Student: The target is a phosphohydrolase, or perhaps one domain of it, with this sequence: MNNLKRTDELVERARSLAAIAHASQTDKAGLPYLGHVARVAERVTAAGHCCEAIAAAWLHDVLEDQPEHADAVLLFPAAVVEAVDLLTRKEHVSTDSYYAGIRCNRIALAVKAADIADNSSAERLALLSSEDRNRLLTKYSKAKIALGLA
The binder is a 93-residue minibinder, and it starts as: GDDDGELNKKMTKDERKANYKEAKKAAKKLKAQAEKLGLSDDDLKAYKKLVDDWLDKVKDTLDNPPTKRSNALFHFDFMRAVKKLLRAALARQ

In silico complex, binder last:
């Protein structure tokens, strides 16, 4: 009971912060961005990953897209914070270094795999122009190779 | 993600001046609080260096405008470094 309750509390804290942070954000198709985030968290859950990975999935775009919430992200366990930091694109970090960092962190890798899977799903791609779809498919193919997922 | 237009904008001159003013206040407060923690001389010196190096980089933004995203991530990196240093220093006591 106590371990399950603590696990639920961590994931619930992460979900609550993500809901606040992404409240006004939409994706390229004009749908609520939180839907993408929730589906990524569900994929991580379904793959059997730990609660810290599920929490990181909920938070994975908060630093990148809603950085005014960065102080709230810092209140999470160090393993969650490290994964979210690795998942955040930074101007001066090369693409190779970005993928290498994710590949070497089990939580970040689990989340990134789920992120790519959601972004490249047939349902998501069908909502985009042919040009955007082709660009994203090429991007994700290269990312999978760099991450050791393909 | 893809709808990042505001965060990719460079900070204005007024925003950078306000940011530096607030950073100076924060640096003074952080160093004063650290004096009260009973850290070793070496740990206190390392802490003050971390804060001073951060403040120097914030000062550099007065002439080298970052994007709003880059500035926020720089603040995040600094606060994370502070937490890590304090955690290690307090564990040594």
What does the site look like before anything changes?

Tutor: The target offers a helical stretch, from Ala70 to Asp85, flanked by two loops, Leu63 to Glu68 and Thr88 to His92. It mixes greasy residues (Leu63, Pro67, Leu74, Val81) with acidic ones (Glu64, Asp65, Asp71, Glu82, Asp85). The binder covers it mainly with its fourth helix. There, binder Phe76 sits among target Leu63, Ala70, Leu74, Val81 and Asp85, while binder Arg80 pairs with target Asp85 and binder Asp77 with target Lys90. Near the binder's start, Leu7 on the first helix rests against target Asp65 and Pro67. All structures and effects we discuss are computed predictions, with no experimental confirmation.

Student: The first step makes two substitutions on the fourth helix, p.His75Arg and p.Arg80Leu. What happens?

Tutor: The pair is predicted to be neutral, so the parent sequence stays as it is. Binder His75 only grazes target Asp71, whereas Arg75 forms a salt bridge with it. At position 80, Arg lies along target Leu74, Val81 and Glu82 and pairs with Asp85; Leu80 keeps contact only with Val81 and Asp85. Binder Met79 also gains contact with target Leu74. Perhaps the charge pair gained at 75 makes up for the one lost at 80, but the two are not tested apart.

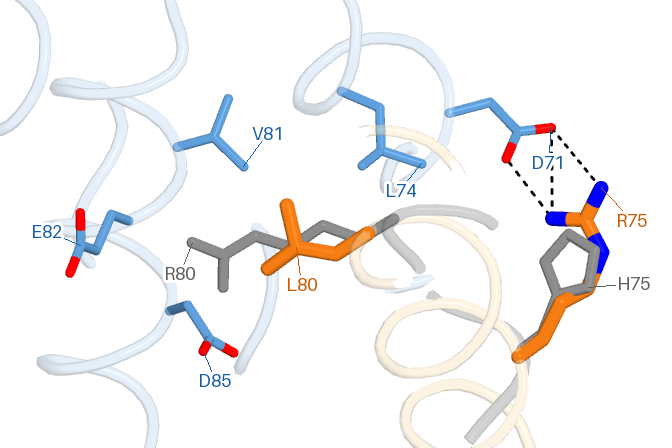
Close-up of p.His75Arg and p.Arg80Leu, with the old side chains gray, the new ones orange and target residues Leu74, Asp71, Val81, Glu82 and Asp85 blue. These views use one predicted model apiece and draw its polar contacts as dashes; the discussion ignores those that don't recur across predictions.

Student: The next step puts p.Arg80Gly together with p.Lys83Thr, again on the fourth helix. How does that fare?

Tutor: It is predicted to destabilize the complex strongly, and the parent sequence is kept. The model no longer places the binder with confidence, so we can only reason from what the parent has. Arg80 provides the contacts just described, and binder Lys83 hydrogen-bonds to the backbone of target Leu74. Glycine has no side chain to replace Arg80's contacts, which probably hurts, though the share owed to Thr83 is unknown.

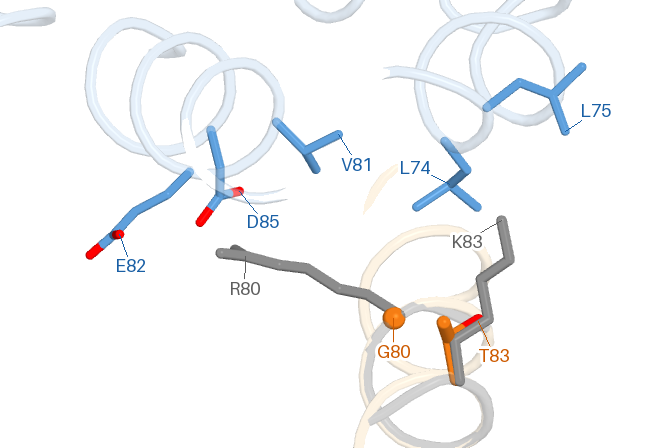
Close-up of p.Arg80Gly and p.Lys83Thr laid onto the earlier design's pose, with target residues Leu74, Leu75, Val81, Glu82 and Asp85.

Student: Now p.Leu7Ile on the first helix, with p.Ala72Val on the fourth. Both swap one greasy residue for another. What is the result?

Tutor: Computed binding goes down sharply, and the parent sequence remains. In it, binder Leu7 rests against target Asp65 and Pro67, and binder Ala72 also touches Pro67. The variant has no reliable predicted placement, so its own contacts cannot be read. The changes in shape and size are modest, and the known contacts don't explain so large a loss or say which substitution causes it.

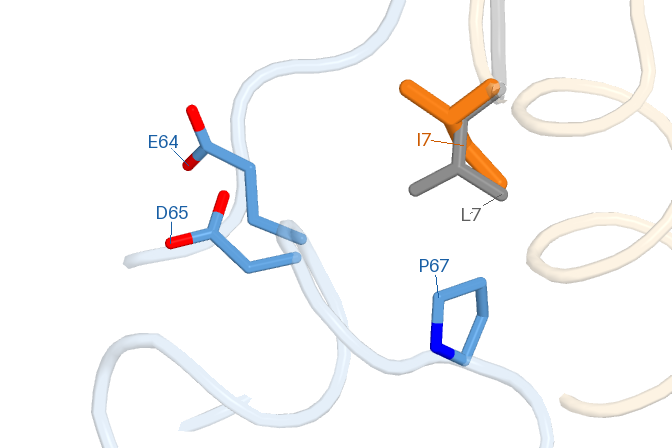
Close-up of p.Leu7Ile laid onto the earlier design's pose, with target residues Glu64, Asp65 and Pro67.

Student: The next step combines p.Asp4Lys on the first helix with p.Phe76Met on the fourth. Does the complex hold?

Tutor: No, this pair is predicted to be strongly deleterious, and it is not carried forward. Binder Asp4 sits near target Asp65, two like charges, so on charge alone Lys4 should be the easier neighbor. Phe76 is the residue surrounded by target Leu63, Ala70, Leu74, Val81 and Asp85, and methionine lacks its aromatic ring. That makes position 76 the likelier source of trouble, but the pair cannot prove it, and the model offers no trustworthy pose to inspect.

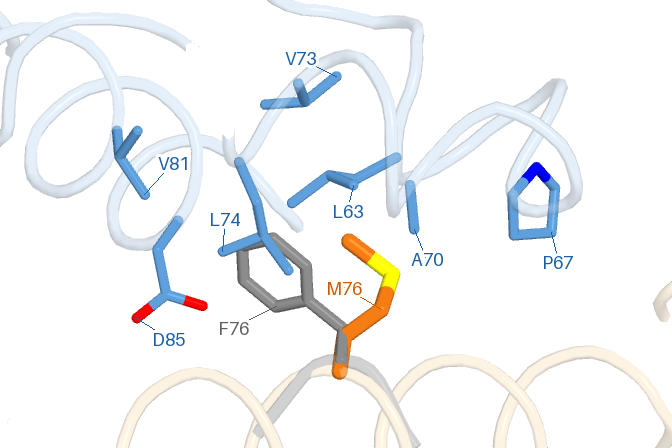
Close-up of p.Phe76Met laid onto the earlier design's pose, with target residues Leu63, Pro67, Ala70, Val73, Leu74, Val81 and Asp85.

Student: What about p.Leu7Val with p.Leu73Trp? One side chain shrinks and the other grows.

Tutor: The pair is predicted to bind far more weakly, so the parent sequence stands. In the parent, binder Leu7 touches target Asp65 and Pro67, and binder Leu73, on the fourth helix, covers target Leu63 and Thr88. Valine is smaller than leucine and tryptophan much larger, so either contact could suffer. With the binder's position left uncertain, the contacts don't tell us which one matters.

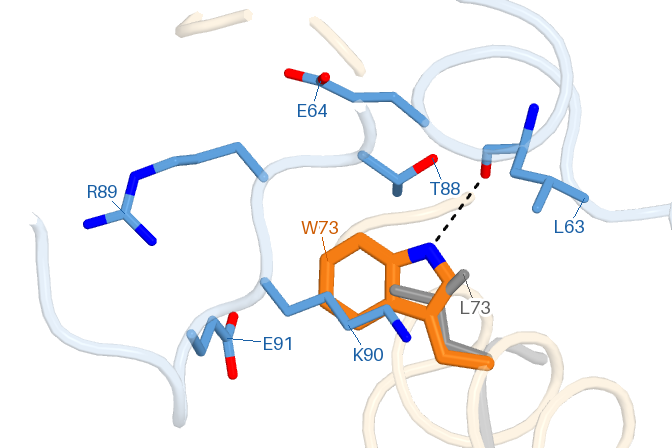
Close-up of p.Leu73Trp, with target residues Leu63, Glu64, Thr88, Arg89, Lys90 and Glu91.

Student: This step has a single substitution, p.Phe76Val. What does it show?

Tutor: It is predicted to destabilize the complex strongly, and the parent sequence is unchanged. Because nothing else differs, the loss belongs to position 76. Phe76 reaches five target residues: Leu63, Ala70, Leu74, Val81 and Asp85. Valine is greasy too, but smaller and without a ring, so it probably cannot fill the same space. The prediction doesn't settle on a binding pose for it.

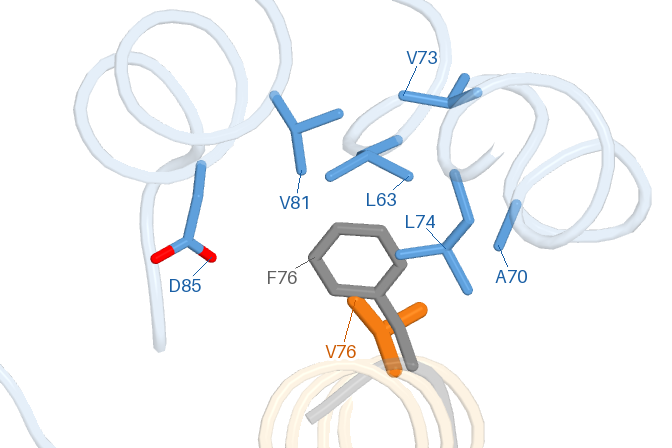
Close-up of p.Phe76Val laid onto the earlier design's pose, with target residues Leu63, Ala70, Val73, Leu74, Val81 and Asp85.

Student: Another single one, p.Leu7Lys, puts a positive charge on the first helix. Is that tolerated?

Tutor: Yes, predicted binding is essentially unchanged, and the parent sequence is retained. Lys7 keeps contact with target Asp65 but loses Pro67. Elsewhere, binder Arg69 gains a salt bridge with target Glu64 and a hydrogen bond to the backbone of target Arg89, and binder Phe76 gains contact with target Val73. A positive charge suits acidic Asp65, which may help balance the lost greasy contact.

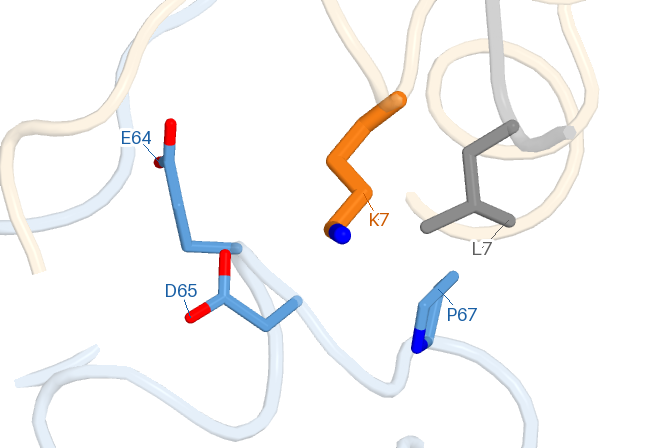
Close-up of p.Leu7Lys, with target residues Glu64, Asp65 and Pro67.

Student: The next step brings acidic residues to the fourth helix, p.Ser70Glu and p.Phe76Asp. How do they do?

Tutor: They are predicted to diminish binding severely, and the parent sequence stays. Binder Ser70 hydrogen-bonds to target Glu91, so Glu70 would bring a like charge there. Asp76 would set a small charged group among mostly greasy target residues, with target Asp85 close by. Both changes look unfavorable on charge, but they are made together, and no dependable pose emerges to show which costs more.

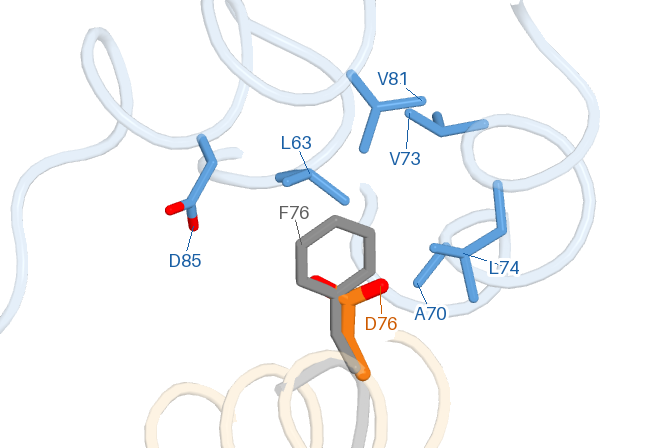
Close-up of p.Phe76Asp laid onto the earlier design's pose, with target residues Leu63, Ala70, Val73, Leu74, Val81 and Asp85.

Student: Then p.Arg69Leu with p.Asp77Glu, also on the fourth helix. What is the effect?

Tutor: Computed binding drops a long way, and neither substitution is kept. Binder Arg69 hydrogen-bonds to the backbone of target Glu64, which a leucine side chain cannot do. Binder Asp77 forms a salt bridge with target Lys90 while sitting near the like charge of target Asp85. Glu77 has the same charge on a longer side chain, so losing Arg69 seems the plainer problem. That remains a guess, since the two are not separated and the variant's pose is unclear.

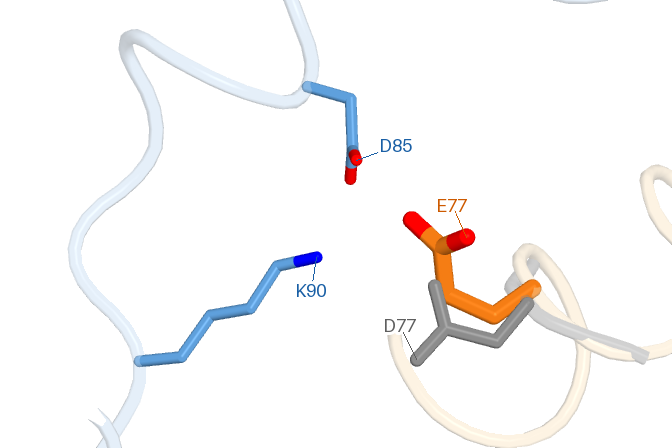
Close-up of p.Asp77Glu laid onto the earlier design's pose, with target residues Asp85 and Lys90.

Student: Here p.Met79Lys comes alone, on the fourth helix. What does the lysine do?

Tutor: It is predicted to stabilize the complex, and the sequence carrying it becomes the new parent sequence. Met79 makes only slight contact with target Leu74. Lys79 lies against Leu74 more fully and adds a salt bridge with target Asp71. The likely reason is simple: a positive side chain meets an acidic residue without giving up the greasy neighbor.

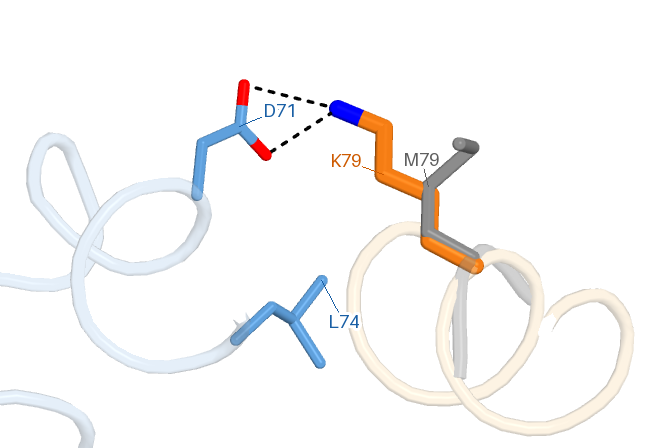
Close-up of p.Met79Lys, with target residues Asp71 and Leu74.

Student: From that parent, the next step makes p.Asp3Thr in the loop at the binder's start and p.Arg80Trp on the fourth helix. What changes?

Tutor: The pair is predicted to bind more tightly, and both substitutions enter the parent sequence. Trp80 gives up Arg80's salt bridge with target Asp85, yet still touches Asp85 along with Leu74, Val81 and Glu82, and adds Ala78. Binder Phe76 gains contact with Val81, while binder Leu7 loses Asp65. Asp3 has no steady target contact, and Thr3 only brushes Asp65. The broad aromatic side chain at 80 is the more visible gain, though the pair is not split.

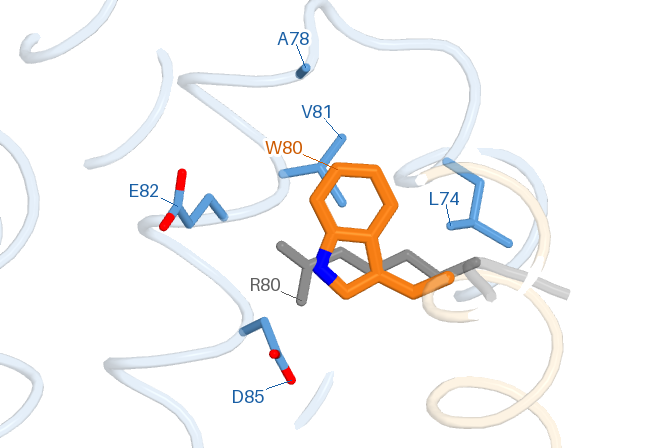
Close-up of p.Arg80Trp, with target residues Leu74, Ala78, Val81, Glu82 and Asp85.

Student: The next step stays in the binder's first loop, with p.Asp2Gln and p.Thr3Ala. Does that region matter?

Tutor: Together these substitutions are predicted to be neutral, so the parent sequence keeps Asp2 and Thr3. Neither Asp2 nor Gln2 holds a steady contact with the target here. Thr3 makes only a faint one with target Asp65, and Ala3 makes none. With so little contact on either side of the change, a flat result is unsurprising.

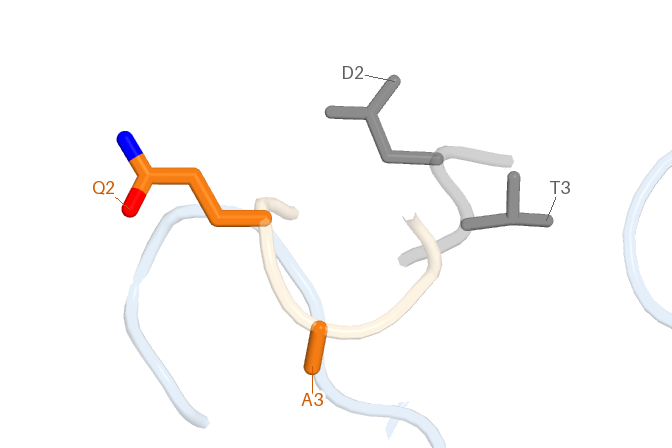
Close-up of p.Asp2Gln and p.Thr3Ala, the old binder laid onto the new pose, with no target residue close enough to be drawn.

Student: p.Asp2Gln appears again, now with p.Ala72Tyr on the fourth helix. What is the outcome?

Tutor: This pair is predicted to boost binding, and it gives a new parent sequence. Ala72 touches only target Pro67, whereas Tyr72 covers both Pro67 and Glu68. Gln2 now rests against Glu68 too, and its backbone hydrogen-bonds to that residue. A larger aromatic side chain offers more surface to Pro67, a plausible source of the gain. Gln2 shows no such contacts in the previous step, so Tyr72 may help it settle, but the pair leaves that open.

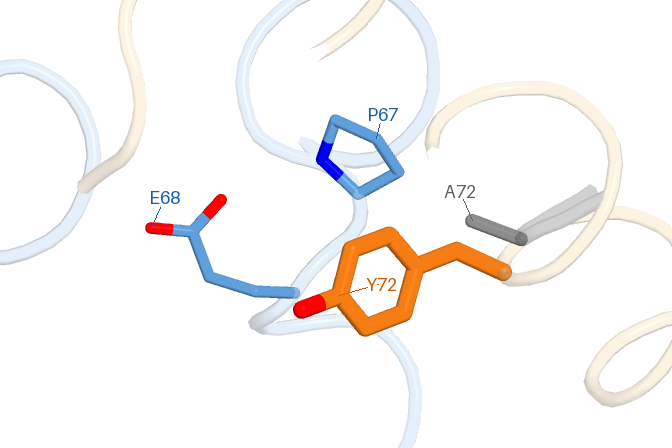
Close-up of p.Ala72Tyr, with target residues Pro67 and Glu68.

Student: Next come p.Arg69Trp and p.Leu73Met on the fourth helix. Where do they leave the binder?

Tutor: They are predicted to be strongly deleterious, and the parent sequence stays. The binder's modelled position shifts: Trp69 lies against target Ala19 and Leu34, and Met73 makes weak contact with Arg15, Ala19 and Leu34. Lost are Arg69's hydrogen bond to the Glu64 backbone, Leu73's contact with Leu63, Gln2's bond to Glu68 and Asp77's contact with Lys90. Tryptophan lacks arginine's charge and may favor greasy surface elsewhere, but the effects of 69 and 73 are not separated.

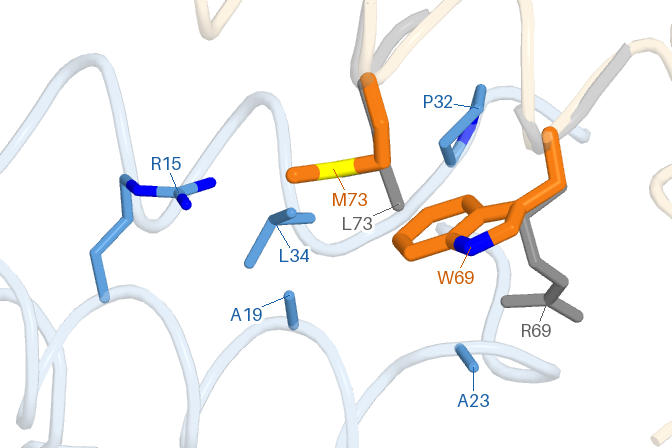
Close-up of p.Arg69Trp and p.Leu73Met, the old binder laid onto the new pose, with target residues Arg15, Ala19, Ala23, Pro32 and Leu34.

Student: The next step looks conservative: p.Tyr72Phe and p.Lys79Arg. Does the binder notice?

Tutor: It does; the pair is predicted to bind more weakly, and the parent sequence is retained. Phe72 still touches target Pro67 and Glu68. Arg79 keeps the salt bridge with target Asp71 and the contact with Leu74. The visible loss is the hydrogen bond from Gln2's backbone to Glu68. Phenylalanine lacks tyrosine's polar hydroxyl, which could matter, but these contacts don't fully account for the drop.

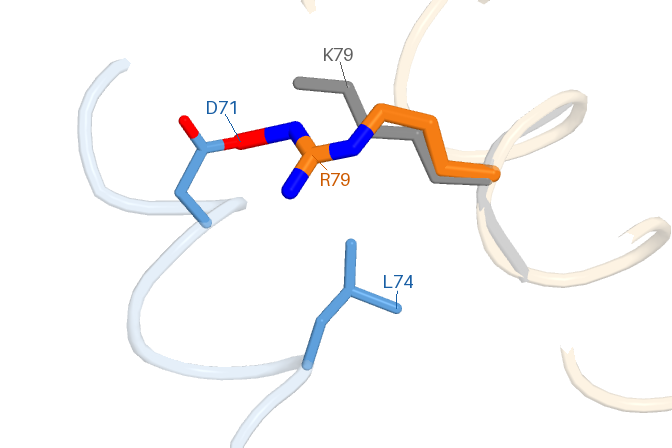
Close-up of p.Lys79Arg, with target residues Asp71 and Leu74.

Student: Now both aromatic residues are replaced, p.Tyr72Lys and p.Trp80Leu. What follows?

Tutor: The complex is predicted to be strongly destabilized, and the parent sequence keeps Tyr72 and Trp80. Lys72 touches target Pro67 but no longer Glu68. Leu80 holds on to Val81 and Asp85 but loses Leu74, Ala78 and Glu82. The Gln2 backbone bond to Glu68 disappears as well, and Phe76's new contact with Val73 doesn't make up for it. Less aromatic surface at the two positions is the probable cause, with their shares unknown.

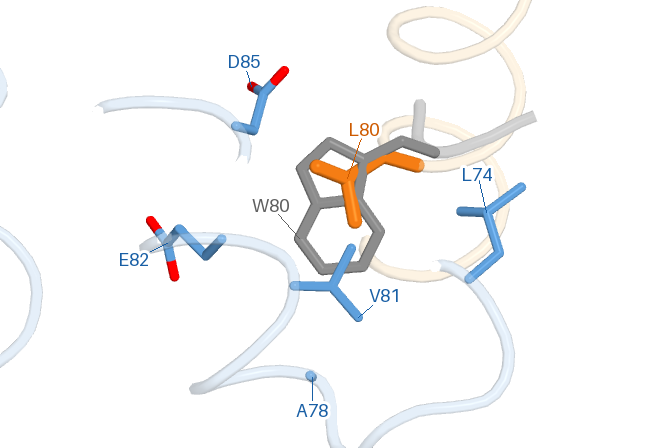
Close-up of p.Trp80Leu, with target residues Leu74, Ala78, Val81, Glu82 and Asp85.

Student: p.Leu73Trp returns, this time alone and in the current parent. What does it do?

Tutor: It is predicted to be neutral, so Leu73 stays in the parent sequence. Leu73 touches target Leu63. Trp73 adds Glu64, Thr88 and Lys90, plus a hydrogen bond to the Leu63 backbone. In exchange, binder Asp77 loses its contact along Lys90, and Trp80 loses Asp85. Gains and losses may cancel. So tryptophan at 73 is not harmful in itself here, though the earlier pair with Val7 was tried in a different parent.

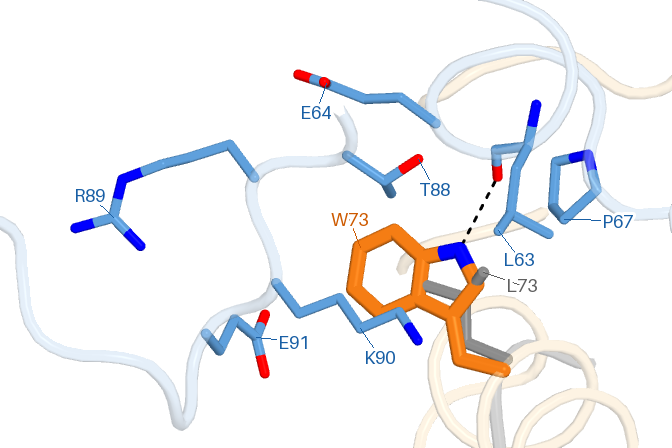
Close-up of p.Leu73Trp, with target residues Leu63, Glu64, Pro67, Thr88, Arg89, Lys90 and Glu91.

Student: Which sequence comes out best overall?

Tutor: It is the parent sequence formed when Gln2 and Tyr72 come in. It differs from the start by p.Asp2Gln, p.Asp3Thr, p.Ala72Tyr, p.Met79Lys and p.Arg80Trp, and it is predicted to bind far more tightly than the start. Its full sequence is: GQTDGELNKKMTKDERKANYKEAKKAAKKLKAQAEKLGLSDDDLKAYKKLVDDWLDKVKDTLDNPPTKRSNYLFHFDFKWAVKKLLRAALARQ

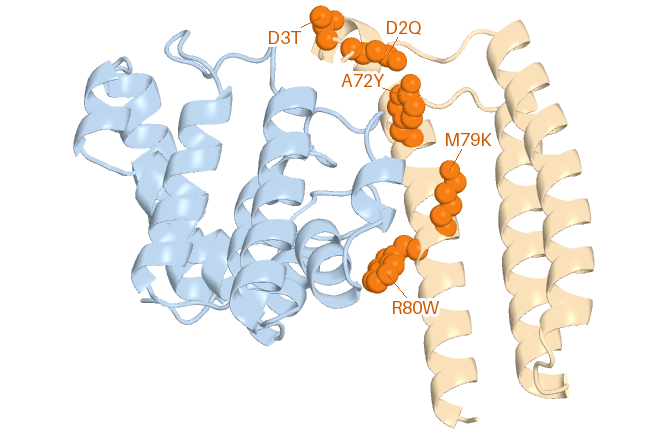
The whole final complex, target pale blue and binder pale orange, with the side chains that differ from the start shown as orange spheres.

Student: So what does this target want from a binder?

Tutor: The predictions favor a fourth helix that is aromatic where the target is greasy and positive where it is acidic. Position 76 is the clearest case: Phe fills the space among Leu63, Ala70, Leu74 and Val81. Valine alone fails there, and Met and Asp fail in pairs. Position 80 favors a broad Trp over Leu74, Ala78 and Val81; Gly does badly in its pair, and Leu is neutral in one pair but part of a large loss in another. Position 72 seems to favor Tyr against Pro67 and Glu68, though every test there is paired.

For charge, Lys79 facing Asp71 is the best-supported gain, since it is tested alone. Arg69 is worth keeping for its hydrogen bond to the Glu64 backbone, as both replacements, Leu and Trp, sit in pairs that fail badly. Asp77 pairs with Lys90, and its one replacement, Glu, comes in a failing pair.

Other places are more forgiving or less clear. Position 7 accepts Leu or Lys, while Ile and Val appear only in failing pairs. Position 73 accepts Leu or Trp. In the first loop, the value of Gln2 and Thr3 is unproven on their own. What the predictions advise against is shrinking or charging position 76, stripping aromatic surface from 72 and 80 together, and adding negative charge beside the target's acidic residues.